A helical minibinder against a DUF465 protein

A tyrosine, projecting from a helix beside a second tyrosine, is the landmark of this site on a DUF465 domain-containing protein from Terriglobus. Every structure and every effect on binding described here comes from computation rather than experiment.

Target sequence: MQKPAKVQDKYYLKSLHEEIALFDRKLAHLAKYEVFASEAERDAAIGKMETKRATLARTAQKLVEDGIEFHPSELPRSLRTQTESTENANIA

Starting binder, 69 residues: SEEIRRKMRRIKRIIRKLDDKRMFYIDELRNHGGSERIAEEAEREIKRHQAMTDQYFDELSRLFNELQQ

In silico complex, binder last:
């Protein structure tokens, strides 16, 4: 049974897209400016952030699949590449 | 130098607090069936805190470059 859309769902989707974009920046900063005691610690930090970003992306994708509208300008760079591969059916 | 490293540690703590505040508003959007006005205000707060986080990231980059000189 499909849940009815809530008025805040478009704002929630927008907030997820914005947070994913922030993780894109955090990953770029980590790769360029952070110092780690070992390569293993660096890989673990990158992986943790990538996992958090992937969780947000999955949640955002579910909202898109549920028909929640968004503007293409909201898409973070990492999702634009992925979304282009799967087509942007819900672009307003 | 140690002064630059101390400033960077402080900024990282501020970024973590900003992350916590954004998560609070994001959770509010996820869980609440409030009015559109309330949802718009929460999203506006998220964007404000994100802009502050971006400013602190820029400062971290400047301090890192200074530390490498």
């Amino acid at each position: 049974m499909q849940k009815p859309a809530k008025v805040q769902d478009k704002y929630y989707l927008k907030s997820l897209h914005e947070e994913i974009a922030l993780f894109d920046r955090k990953l770029a900063h980590l790769a360029k400016y952070e110092v780690f005691a070992s390569e293993a610690e660096r890989d673990a930090a990158i992986g943790k952030m990538e996992t958090k970003r992937a969780t947000l992306a999955r949640t955002a994708q579910k909202l898109v699949e549920d028909g929640i509208e968004f503007h293409p300008s909201e898409l973070p760079r990492s999702l634009r590449t992925q979304t282009e591969s799967t087509e942007n059916a819900n672009i307003a | 130098s140690e002064e630059i490293r101390r400033k960077m540690r402080r900024i990282k703590r501020i970024i973590r607090k900003l992350d916590d505040k954004r998560m609070f508003y994001i959770d509010e959007l996820r869980n609440h069936g409030g009015s559109e006005r309330i949802a718009e205000e929460a999203e506006r707060e998220i964007k404000r805190h994100q802009a502050m986080t971006d400013q602190y990231f820029d400062e971290l980059s400047r301090l890192f470059n200074e530390l490498q000189q």

That landmark is target Tyr11, next to Tyr12. Further along come the target's Glu18, Glu19, Leu22, Arg25 and Lys26, then His29 and Tyr33. The binder lays two helices against this stretch. Each variant carries mutations in the binder and is compared with the template, the best design so far.

Q: What do p.Asp54Asn and p.Ser61Gly do to the starting design?

A: The variant scores above it and becomes the template. In the second helix, Asn54 trades a salt bridge with target Arg25 for a hydrogen bond, while Gly61 gives up most of serine's contact with target Tyr33. These lighter contacts do not explain the gain.

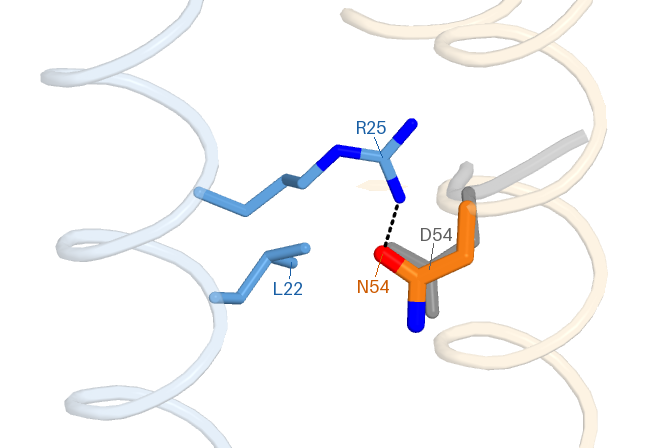
p.Asp54Asn near target Leu22 and Arg25, with the old side chain gray, the new one orange and target residues blue. These views use one predicted model apiece and draw its polar contacts as dashes; only those that persist from model to model count as bonds in the text.

Q: How do p.Lys12Tyr and p.Glu40Gly fare?

A: They bring a large predicted loss, and the pose shifts. Binder position 12, in the first helix, exchanges its salt bridge with target Glu34 for packing against the target's Leu30, Val35 and Phe36. Gly40 scarcely reaches target Tyr11, against which glutamate rested. New hydrophobic contact need not repay what it displaces.

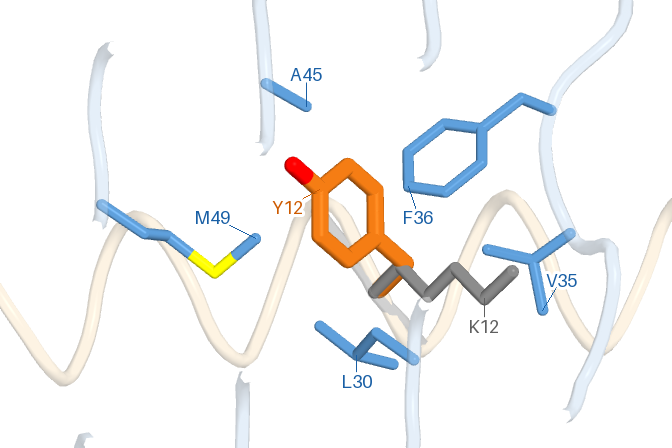
p.Lys12Tyr with target Leu30, Val35 and Phe36, the old binder overlaid on the new pose.

Q: What about p.Arg22Lys, p.Leu29Ser and p.Thr53Ile together?

A: The calculation strongly disfavors them and finds no reliable binding arrangement. In the template, Arg22 pairs with target Glu19, Leu29 lies against the target's Tyr11 and Tyr12, and Thr53 meets target Leu22. Replacing a greasy leucine with small, polar serine is a plausible culprit, though not an isolated one.

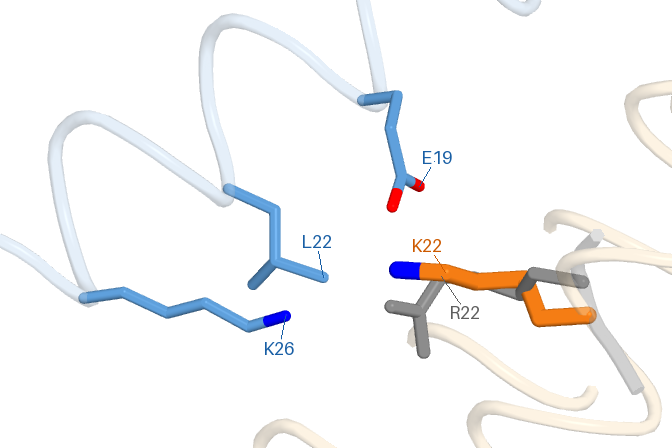
p.Arg22Lys with target Glu19, Leu22 and Lys26, the variant overlaid on the earlier pose.

Q: What follows from p.Ser35Asp, p.Glu43Arg and p.Lys47Glu?

A: The variant scores below the template. Binder loop position 35 has no lasting target contact either way. Arg43 and Glu47 remove like-charge pairings with target Glu18 and Lys14, respectively, but the binder's Ala39 and Glu40 lose their packing on target Tyr11, which may outweigh that relief.

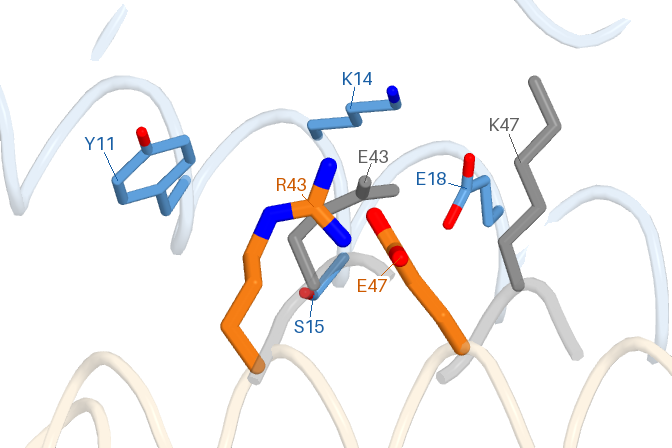
p.Glu43Arg and p.Lys47Glu with target Tyr11, Lys14, Ser15 and Glu18.

Q: And p.Phe64Tyr with p.Asn65Asp, near the binder's C-terminus?

A: This is a predicted gain, and the variant becomes the template. Tyr64 keeps phenylalanine's contact with target Tyr33, adds target His29 and hydrogen-bonds to target Glu34. Asp65 hydrogen-bonds to that same Tyr33, which asparagine only grazed. Both seem to suit a surface that is at once aromatic and polar.

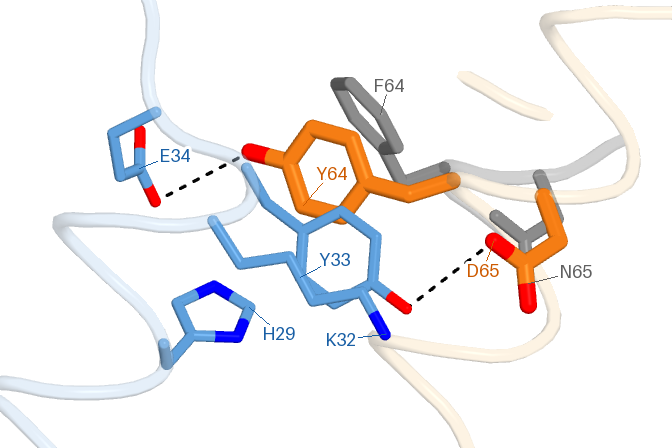
p.Phe64Tyr and p.Asn65Asp with target His29, Lys32, Tyr33 and Glu34.

Q: Where do p.Arg30Asn and p.His32Tyr leave the design?

A: It is less likely to bind, by the model. Asn30 still rests against target Tyr12, and binder loop position 32 only brushes target Gln8 before and after. The contacts offer no clear reason for the decline.

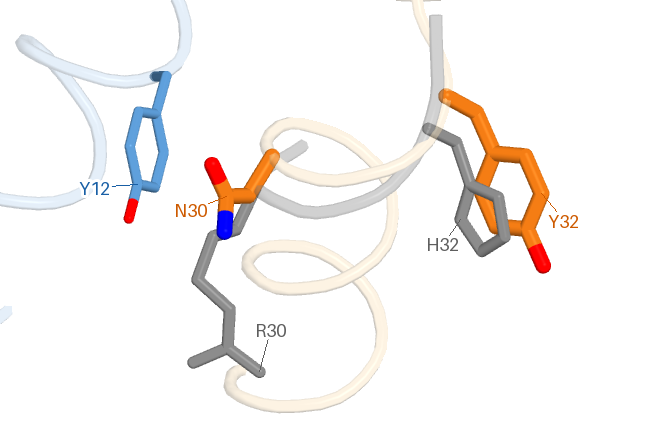
p.Arg30Asn and p.His32Tyr with target Tyr12.

Q: How does the model judge p.Leu29Phe with p.Glu40Asn?

A: It scores them far below the template. Phe29 still meets both target tyrosines, but Asn40 hardly reaches target Tyr11, and binder Glu36 loses its hydrogen bond to that residue. A bulkier ring and a shorter side chain may together spoil the fit.

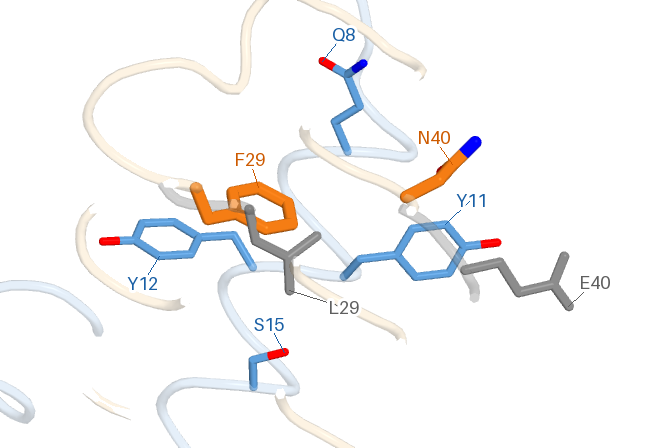
p.Leu29Phe and p.Glu40Asn with target Gln8, Tyr11, Tyr12 and Ser15.

Q: What is the effect of p.Lys12Arg and p.Ala39Leu?

A: The result is a predicted loss. Arg12 keeps the positive charge but not the salt bridge to target Glu34. Leu39 adds target Val7 to alanine's contacts with target Gln8 and Tyr11, while binder Glu36 stops packing on that valine and tyrosine. The leucine may be crowding its neighbor.

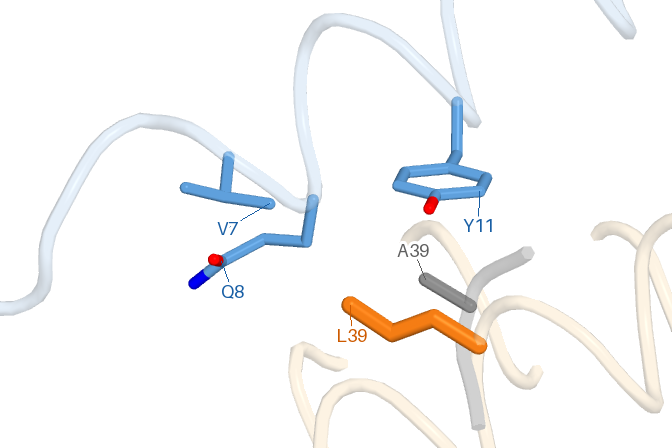
p.Ala39Leu with target Val7, Gln8 and Tyr11.

Q: What happens with p.Met23Tyr and p.Tyr64His?

A: The variant scores about level with the template, which stays. Tyr23 packs against and hydrogen-bonds to target Glu19, where methionine made only glancing contact. His64 keeps target Tyr33 but loses target His29 and Glu34. The two effects may cancel.

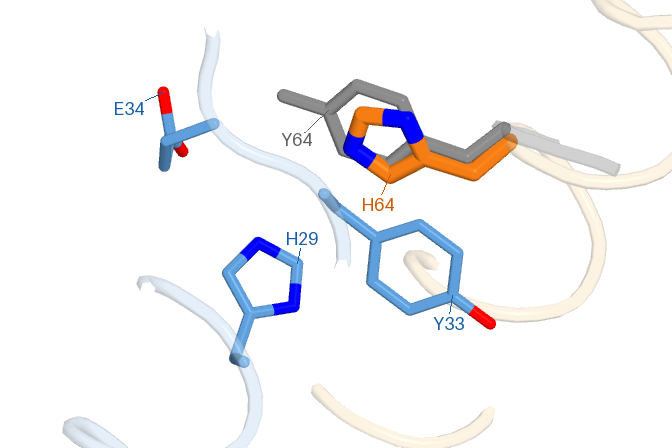
p.Tyr64His with target His29, Tyr33 and Glu34.

Q: How do p.Leu29Lys and p.Leu60Ile compare with the template?

A: They are far less likely to bind, by the model, which cannot place the binder with confidence. Leu29 had covered the target's tyrosine pair and Leu60 had met target His29. Introducing a charge at a hydrophobic contact looks more disruptive than swapping leucine for its isomer, but the two are not separated.

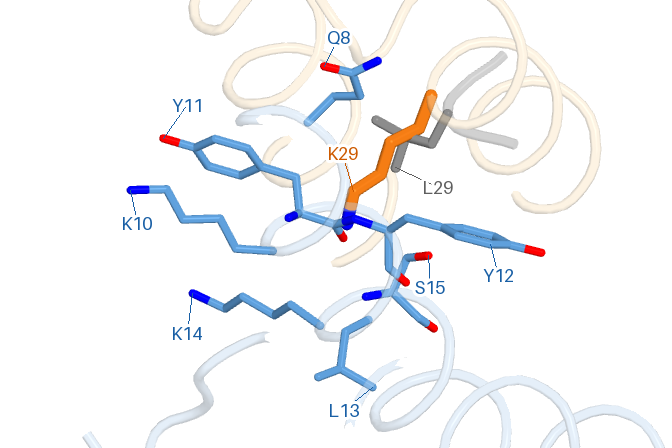
p.Leu29Lys around target Gln8, Tyr11, Tyr12 and Ser15, the variant overlaid on the earlier pose.

Q: What comes of p.Arg22Leu and p.Gln50Glu?

A: Predicted binding is essentially unchanged, so neither is kept. Leu22 in the binder gives up the salt bridge to target Glu19 but also escapes the like charge of target Lys26. Glu50 gains a salt bridge to target Arg25 but sits near negative target Glu18, whose backbone glutamine had hydrogen-bonded. Each mutation carries both a benefit and a cost.

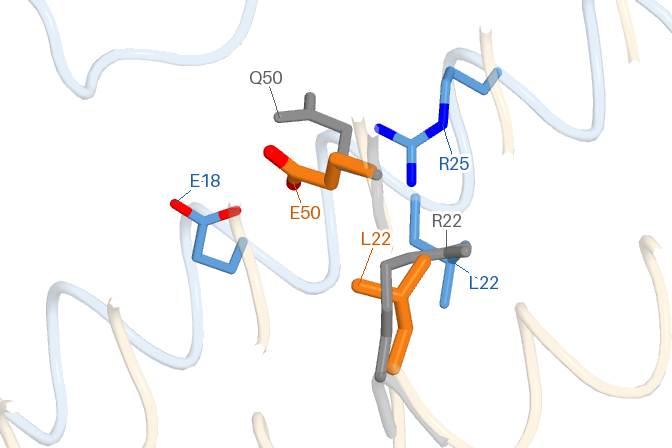
p.Gln50Glu and p.Arg22Leu with target Glu18, Leu22 and Arg25, the old binder overlaid on the new pose.

Q: And p.Arg30Lys with p.Glu36Ser?

A: The pair is heavily disfavored by the calculation. Lys30 still touches target Tyr12. Ser36, however, makes no lasting contact, whereas glutamate packed on target Val7 and Tyr11, hydrogen-bonded to that tyrosine and formed a salt bridge with target Lys10. Complete disengagement here may contribute, as may losing the arginine.

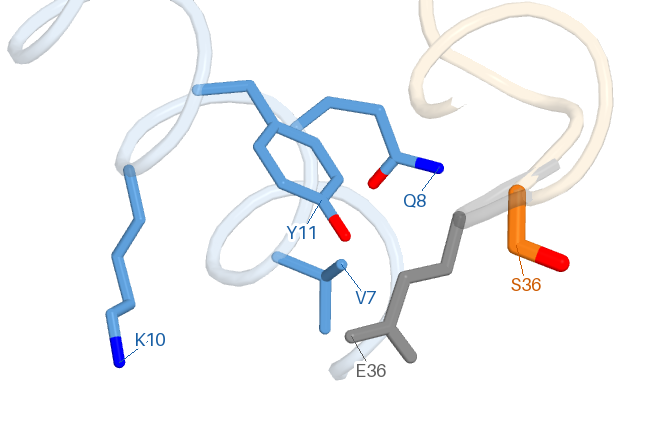
p.Glu36Ser with target Val7, Gln8, Lys10 and Tyr11.

Q: What do p.Glu43Ser, p.Lys47Ser and p.Gln50Lys produce?

A: A predicted gain, which makes this the template. Ser43 keeps contact with target Tyr11 and, though it forfeits a salt bridge to target Lys14, removes a negative charge beside target Glu18. Ser47 hydrogen-bonds to that glutamate, which lysine scarcely touched. Lys50 drops a backbone hydrogen bond but lies along both target Glu18 and Leu22. Together they probably complement this acidic spot better.

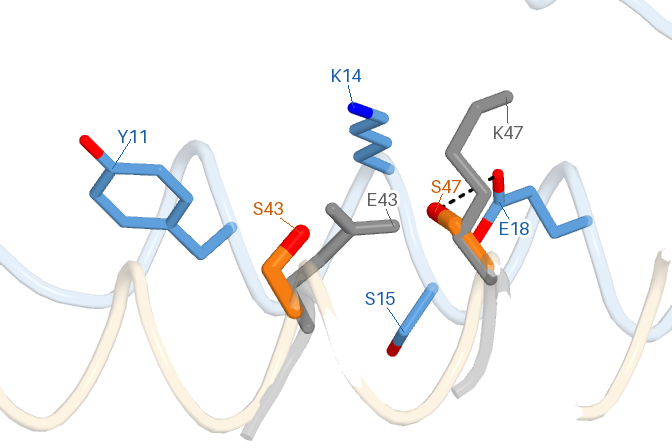
p.Glu43Ser and p.Lys47Ser with target Tyr11, Lys14, Ser15 and Glu18.

Q: How are p.Asp19Glu, p.Leu29His and p.Ala39Phe rated?

A: They score below the template. The binder's new Glu19 has the same partners as aspartate, attracting target Lys26 and repelling target Glu19. His29 and Phe39 also keep their predecessors' contacts around target Tyr11. Contacts alone do not explain the loss, though two new rings may fit that space poorly.

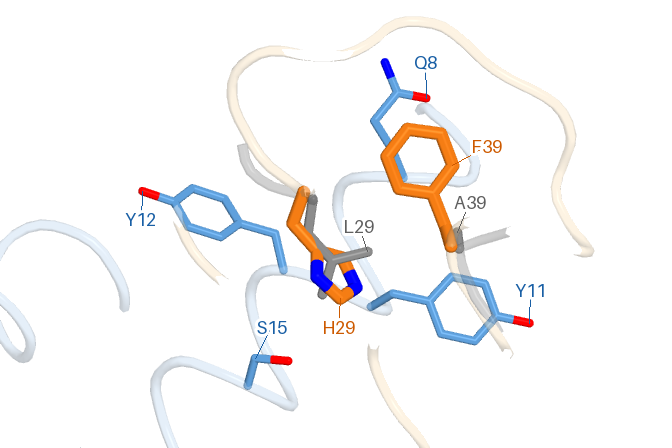
p.Leu29His and p.Ala39Phe with target Gln8, Tyr11, Tyr12 and Ser15.

Q: What about p.Ile26Phe, p.Glu36Ala and p.Asp65Val?

A: The calculation sees little difference, and the template stands. Phe26 extends isoleucine's contacts with target Tyr12 and Glu19 to target Ser15 and Leu16. Ala36 retains only target Val7, and Val65 touches target Tyr33 without a hydrogen bond. Broader packing may offset the lost polar bonds, and Glu36 evidently is not indispensable.

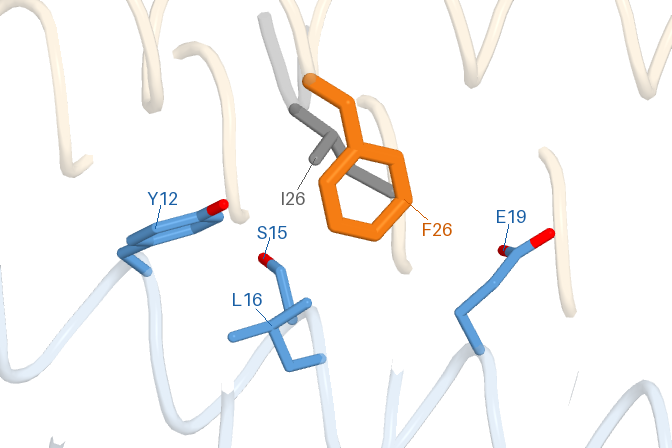
p.Ile26Phe with target Tyr12, Ser15, Leu16 and Glu19.

Q: What do p.Lys50Ile and p.Phe57Asp change?

A: They make the design less likely to bind, by the model. Ile50 keeps lysine's neighbors, target Glu18 and Leu22, without its charge. Asp57 forms a salt bridge with target Lys26 but abandons phenylalanine's packing across the target's Arg25, Lys26 and His29. The binder's Asp19 and Lys12 also lose their salt bridges, so the new ion pair seems a poor trade.

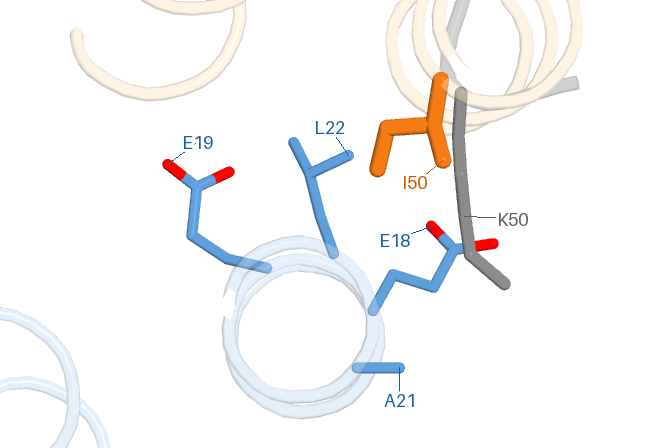
p.Lys50Ile with target Glu18, Glu19, Ala21 and Leu22.

The best design overall carries p.Glu43Ser, p.Lys47Ser, p.Gln50Lys, p.Asp54Asn, p.Ser61Gly, p.Phe64Tyr and p.Asn65Asp. It scores far above the start, with a confidently predicted interface.

Final sequence: SEEIRRKMRRIKRIIRKLDDKRMFYIDELRNHGGSERIAEEASREISRHKAMTNQYFDELGRLYDELQQ

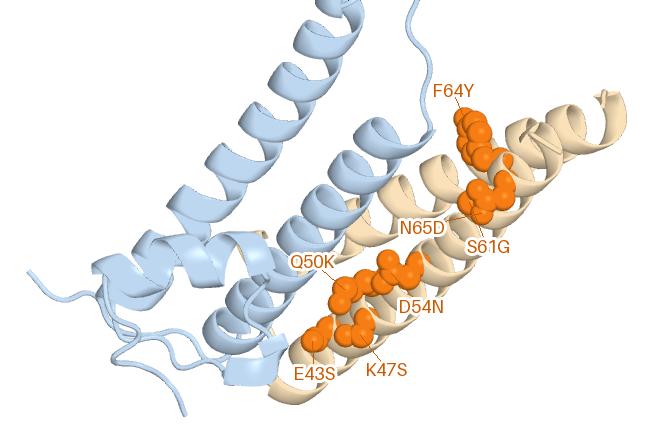
The whole final complex, target pale blue and binder pale orange, with side chains that differ from the start as orange spheres.

What does this target want? Since mutations always come in groups, each preference is an inference. Around the target's Tyr11 and Tyr12, the predictions favor a binder with leucine at 29, arginine at 30, small alanine at 39 and glutamate at 40. Near target Glu18 they favor serines at 43 and 47 with lysine at 50, and beside target Arg25, asparagine at 54. Toward the target's His29 and Tyr33, they favor phenylalanine at 57, tyrosine at 64 and aspartate at 65, with binder Lys12 pairing with target Glu34. Binder positions 22, 23, 26, 64 and 65 show some tolerance. The predictions argue against replacing Leu29, enlarging Ala39, shortening Glu40, or trading broad aromatic packing for a salt bridge.